Antibody Fv variants against a Bacillales single-stranded DNA-binding protein

The binder, an antibody Fv, covered a mostly helical surface of a single-stranded DNA-binding protein from Bacillales. This surface took in the N-terminal end of the target sequence, a helix further along, and the loop after that helix. Every structure and binding verdict here came from prediction, with nothing measured.

Target sequence: MDCLKLAIQEVENLNPGEMFLVKDLFKGYEWNRLAIGDRRSLGALFLHEVKYGELSGVIEIGIKSSANQQQYKKR

Starting design: VH: QVQLVQSGAEVKKPGASVKVSCKAFGYSFTNSIMHWVRQAPGQGLEWVGWIHVYLGRTRYAQKFQGRVTMTRDTSISTAYMELSRLRSDDTAVYYCARGNIFLGSALDSWGQGTMVTVSS VL: DIQMTQSPSSVSASVGDRVTIACQASQYIDDELNWYQQRPGKAPQLLIYKATSLHSGVPSRFSGSGSGTDFTLTINSLQPEDFATYYCQQPGRKADTFGGGTKLEIK

Residues were numbered sequentially along each chain, without an antibody numbering scheme. Each candidate was built from, and compared with, the best design so far, called the incumbent.

The first candidate carried heavy-chain L55H in CDR-H2, where the leucine lay against target L4, K5 and E49. With this substitution, the modelled complex seemed more loosely bound. The histidine could not be placed reliably, but a polar ring probably suited this partly nonpolar patch less well than leucine.

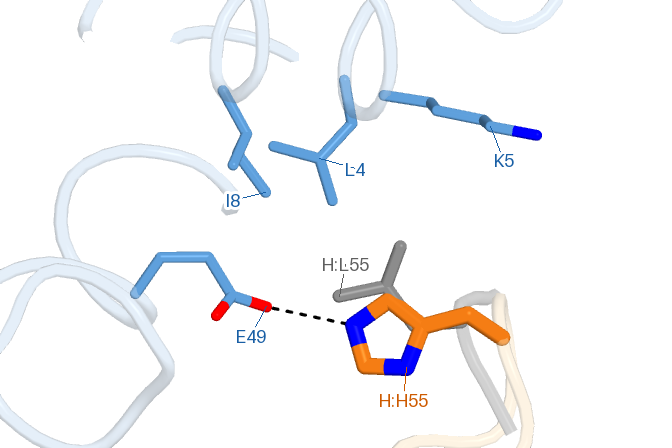
Heavy-chain L55H, with the old side chain in gray, the new one in orange, and target L4, K5, I8 and E49 in blue. Here and below, any dashes link polar atoms that lie close in one sampled model; the text follows the consensus of the predictions, so the two can differ.

Heavy-chain S105Q lengthened a CDR-H3 serine that grazed target H48 and Y52. Predicted binding came out weaker than for the incumbent. No dependable structure emerged, so a lack of room for glutamine was only a possible reason.

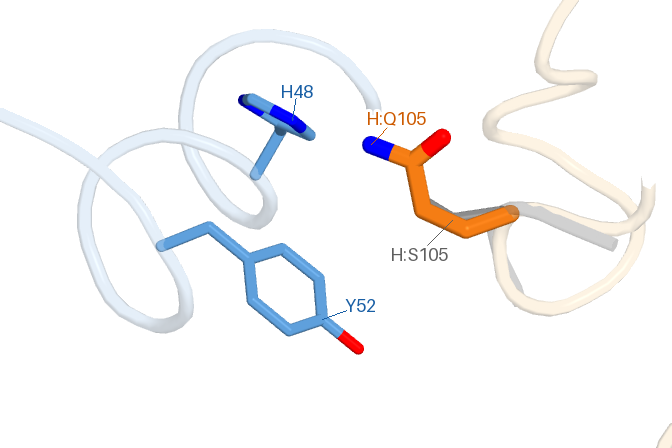
Heavy-chain S105Q beside target H48 and Y52.

Heavy-chain R57T replaced a CDR-H2 arginine that formed salt bridges with target E49 and E54 and rested on the latter. By the prediction, this was a large gain for binding, and the candidate became the incumbent. Threonine gave up both bridges but stayed against target E54, while heavy-chain N31 reached target L45. The shorter side chain may have let the loops settle better, outweighing the lost charge pairs.

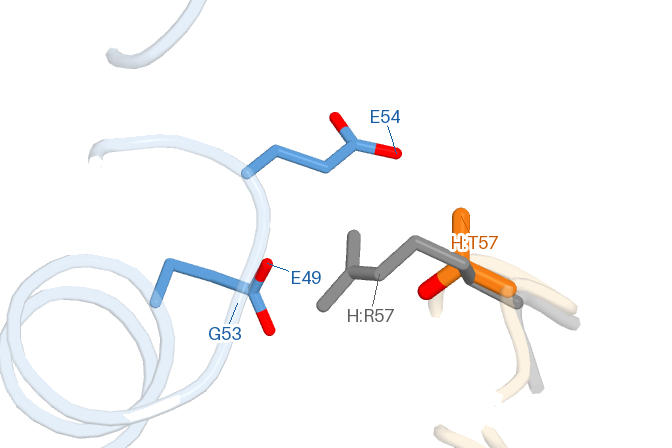
Heavy-chain R57T with target E49, G53 and E54.

Heavy-chain I33A shortened the CDR-H1 isoleucine that sat against target H48. The computed verdict for binding was severe impairment. The resulting pose was uncertain, but alanine was probably too small to support the histidine ring.

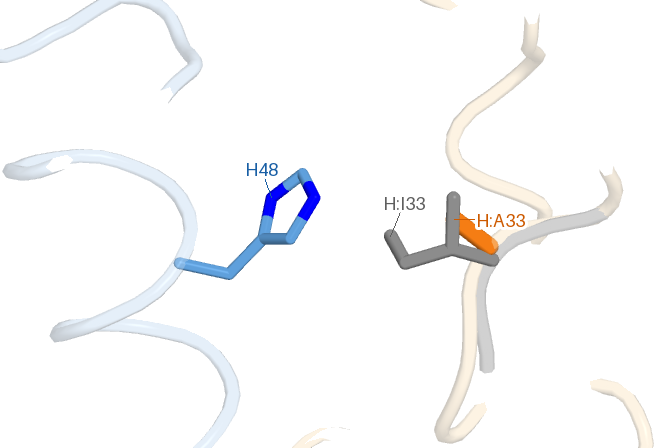
Heavy-chain I33A near target H48, overlaid on the incumbent's pose.

Light-chain R93Y changed a CDR-L3 arginine that hydrogen-bonded to the backbone of target V50, K51 and G53 and touched target S56. The modelled complex seemed less tightly bound. Tyrosine kept only the contact with S56. Arginine can donate hydrogen bonds to several carbonyls exposed at the end of a helix, which a single hydroxyl presumably could not match.

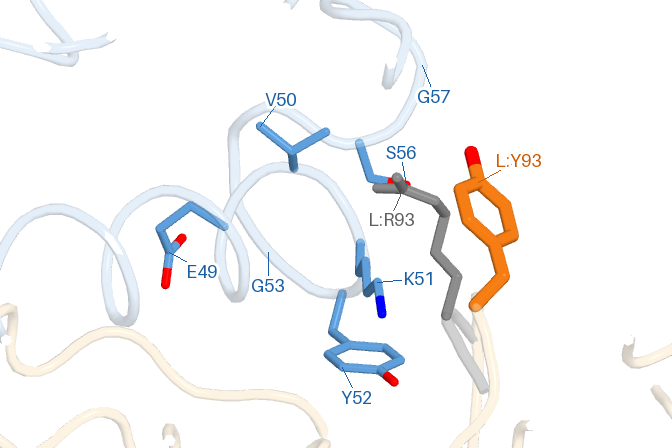
Light-chain R93Y with target V50, K51, G53, S56 and their neighbours.

Heavy-chain I33L swapped the isoleucine against target H48 for its isomer. Predicted binding came out about equal to that of the incumbent, which stayed. Leucine still met H48, suggesting that similar aliphatic bulk was enough. Elsewhere, heavy-chain Y54 gained a hydrogen bond to the backbone of target L4 and light-chain R93 met target Y52, while heavy-chain N31 and W50 parted from target L45 and Y52, respectively.

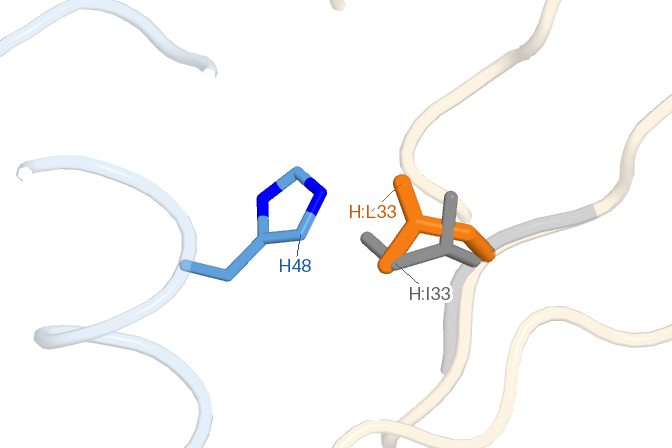
Heavy-chain I33L beside target H48.

Light-chain G92Y put an aromatic ring on a CDR-L3 glycine that only skimmed target Y52. As modelled, this was a loss for binding. The tyrosine engaged Y52 no better, while light-chain P91 came away from that residue and light-chain R93 from target S56. The added bulk, or the loss of glycine's flexibility, may have disturbed the loop.

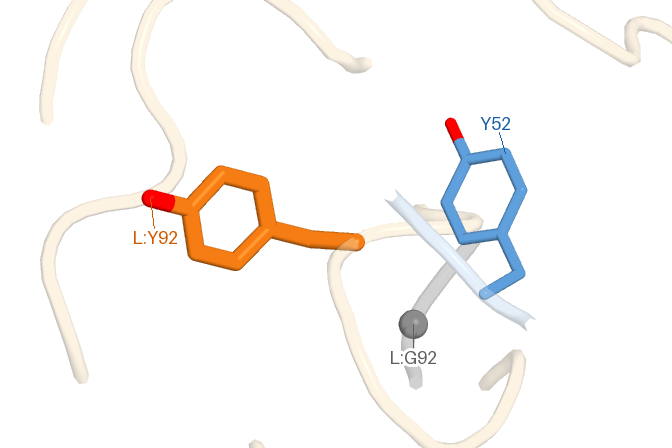
Light-chain G92Y beside target Y52.

Heavy-chain N31L replaced a CDR-H1 asparagine lying against target L45. The predicted verdict for binding was essentially no change, and the incumbent stayed. Leucine met target S41 instead, light-chain E32 leaned on target K51, and heavy-chain L55 left target I8. These exchanges apparently cancelled out.

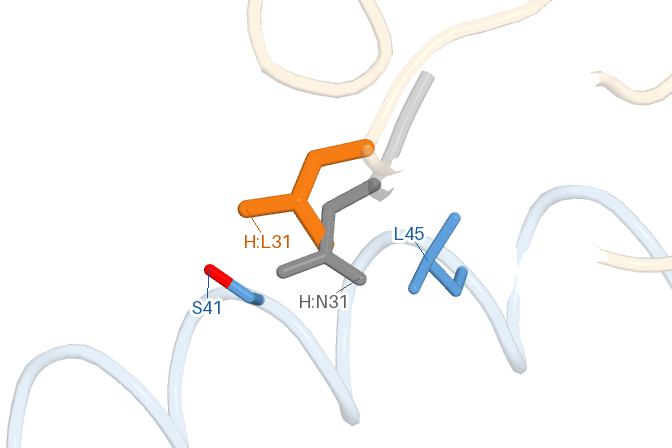
Heavy-chain N31L with target S41 and L45.

Heavy-chain H52N altered the CDR-H2 histidine that hydrogen-bonded to target E49. The modelled complex seemed more tightly bound, and the substitution was carried forward. Asparagine kept that bond, heavy-chain N31 gained contact with target S41, and heavy-chain Y54 bonded to the backbone of target L4. A smaller donor may have satisfied the glutamate while letting its neighbours approach.

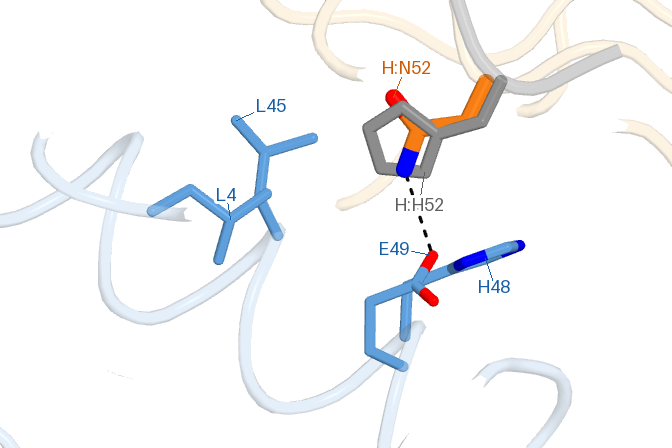
Heavy-chain H52N with target L4, L45, H48 and E49.

Heavy-chain I33Y introduced a large ring where isoleucine supported target H48. Predicted binding came out far weaker than for the incumbent. Yet tyrosine touched target L45 and H48 and hydrogen-bonded to H48 and E49. Heavy-chain S105 also bonded to target H48, although heavy-chain W50 lost target Y52. These mostly added contacts did not explain the result, and the ring may simply have been too large.

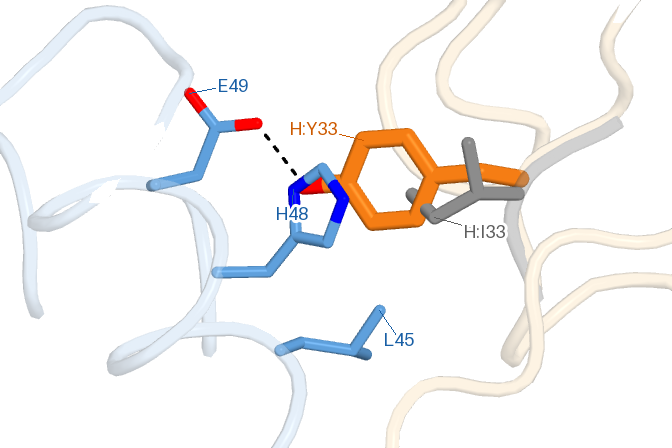
Heavy-chain I33Y with target L45, H48 and E49.

Heavy-chain W50R and Y54R came together in CDR-H2. The tryptophan had covered target H48, Y52 and G53. The tyrosine had touched target D2, L4 and L45, with hydrogen bonds to D2 and the backbone of C3 and L4. By the prediction, the pair was a gain for binding, and both entered the incumbent.

Heavy-chain R50 hydrogen-bonded to the backbone of target Y52, while heavy-chain R54 lay along target D2 and L4 and formed a salt bridge with D2. Heavy-chain N31 traded its contact with target L45 for a hydrogen bond to target S41, heavy-chain T57 met target E54, and light-chain R93 met target Y52. Positive charge plausibly suited this acidic region, but neither substitution could be credited alone.

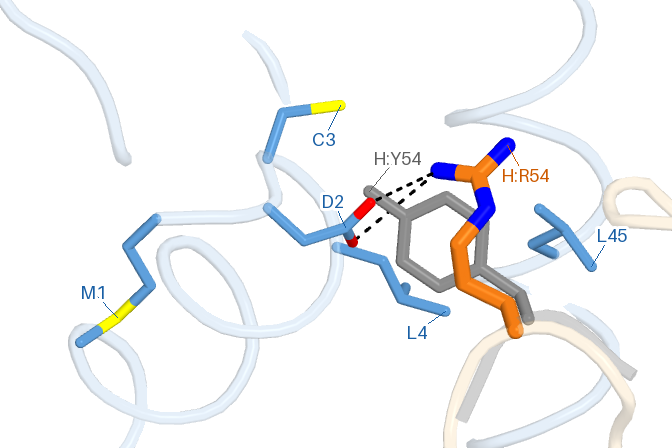
Heavy-chain Y54R with target M1, D2, C3, L4 and L45.

Heavy-chain F102L and S105D were paired in CDR-H3, where phenylalanine rested on target R40 and A44 and serine on target Y52. The computed verdict for binding was impairment. Leucine scarcely reached target A44, while aspartate touched and hydrogen-bonded to target H48. Lost aromatic contact or the cost of burying a charge could have been responsible, and the two were not separated.

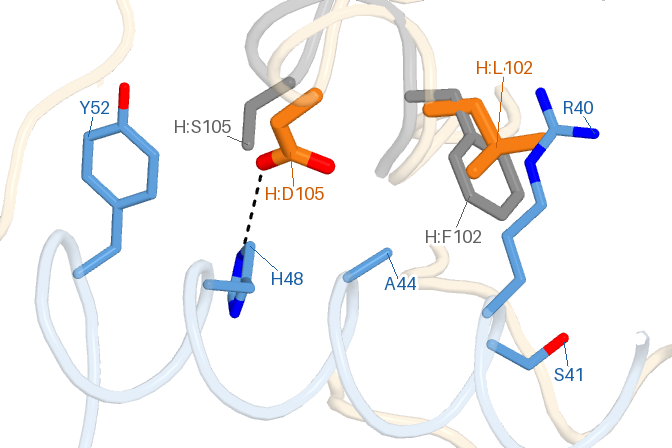
Heavy-chain F102L and S105D with target R40, S41, A44, H48 and Y52.

Heavy-chain N31G and S32P changed adjacent CDR-H1 residues. The asparagine had touched and hydrogen-bonded to target S41, and the serine had brushed target L45. The modelled complex seemed far more loosely bound. Glycine only grazed L45, proline pressed against it, and heavy-chain I101 gained target H48. Heavy-chain R54 and S105 lost target L4 and Y52, respectively, and light-chain R93 lost its bond to target V50. Besides removing the bond to target S41, the pair may have reshaped the loop and shifted the Fv.

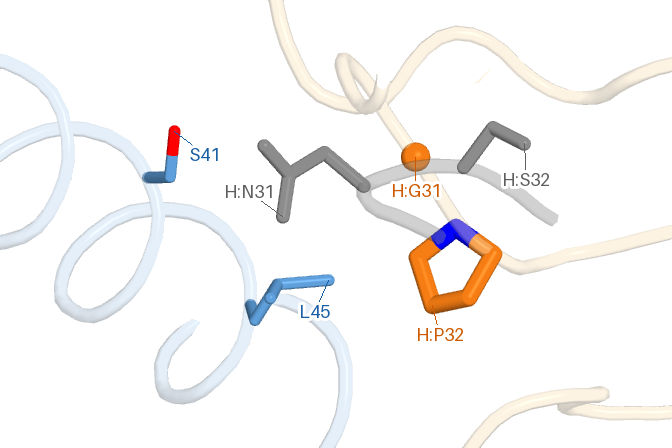
Heavy-chain N31G and S32P with target S41 and L45.

Light-chain P91W enlarged the CDR-L3 proline that sat against target Y52. Predicted binding came out much weaker than for the incumbent. Tryptophan still touched Y52, but heavy-chain S105 no longer did, and light-chain R93 lost its bonds to the backbone of target V50 and K51. The bulky ring probably displaced its neighbours.

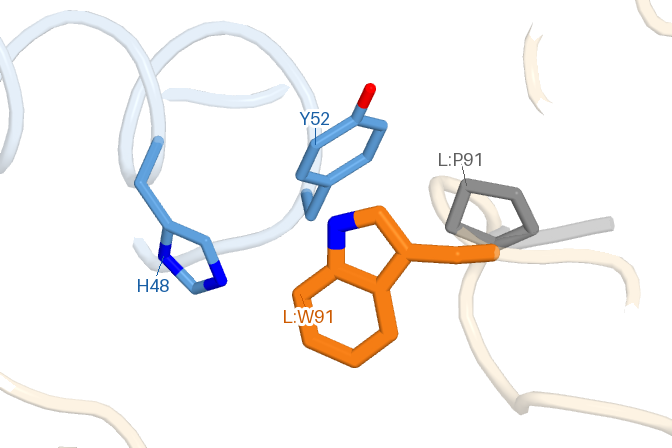
Light-chain P91W with target H48 and Y52.

Heavy-chain R50I replaced the arginine bonded to the backbone of target Y52. As computed, this was a large loss for binding. Isoleucine touched target H48 and Y52, heavy-chain H35 and W47 also reached target Y52, and heavy-chain I33 met target L45. However, heavy-chain N31 lost its bond to target S41, and heavy-chain L55 left target I8 and E49. Extra nonpolar contact apparently could not replace arginine's reach and hydrogen bond.

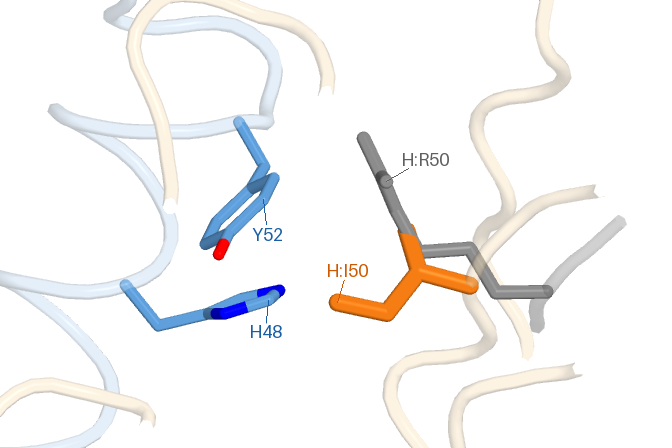
Heavy-chain R50I with target H48 and Y52.

The best design overall carried heavy-chain W50R, H52N, Y54R and R57T, and its predicted binding was far better than that of the start.

Final design: VH: QVQLVQSGAEVKKPGASVKVSCKAFGYSFTNSIMHWVRQAPGQGLEWVGRINVRLGTTRYAQKFQGRVTMTRDTSISTAYMELSRLRSDDTAVYYCARGNIFLGSALDSWGQGTMVTVSS VL: DIQMTQSPSSVSASVGDRVTIACQASQYIDDELNWYQQRPGKAPQLLIYKATSLHSGVPSRFSGSGSGTDFTLTINSLQPEDFATYYCQQPGRKADTFGGGTKLEIK

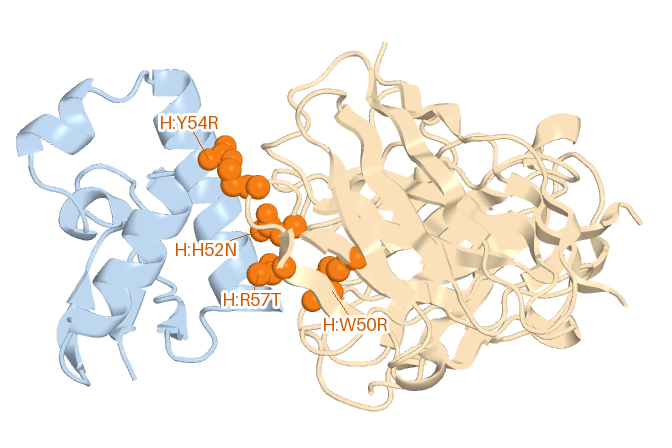
The final complex, with the target in pale blue, the binder in pale orange, and side chains that differ from the start as orange spheres.

Across this surface, the predictions favored medium aliphatic side chains at two positions: isoleucine or leucine at heavy-chain 33 against target H48, and leucine at heavy-chain 55 against target L4, K5 and I8. They favored arginines at heavy-chain 50 and light-chain 93 to bond with the backbone around target Y52, and compact polar residues at heavy-chain 52 and 57 facing target E49 and E54. Support for heavy-chain R54 near target D2, and for heavy-chain F102 over target R40 and A44, came only from paired substitutions.

The predictions disfavored alanine or tyrosine at heavy-chain 33, glycine and proline together at heavy-chain 31 and 32, and added bulk around target Y52 at light-chain 91 and 92 or heavy-chain 105. Fit appeared to matter more than an extra contact or salt bridge.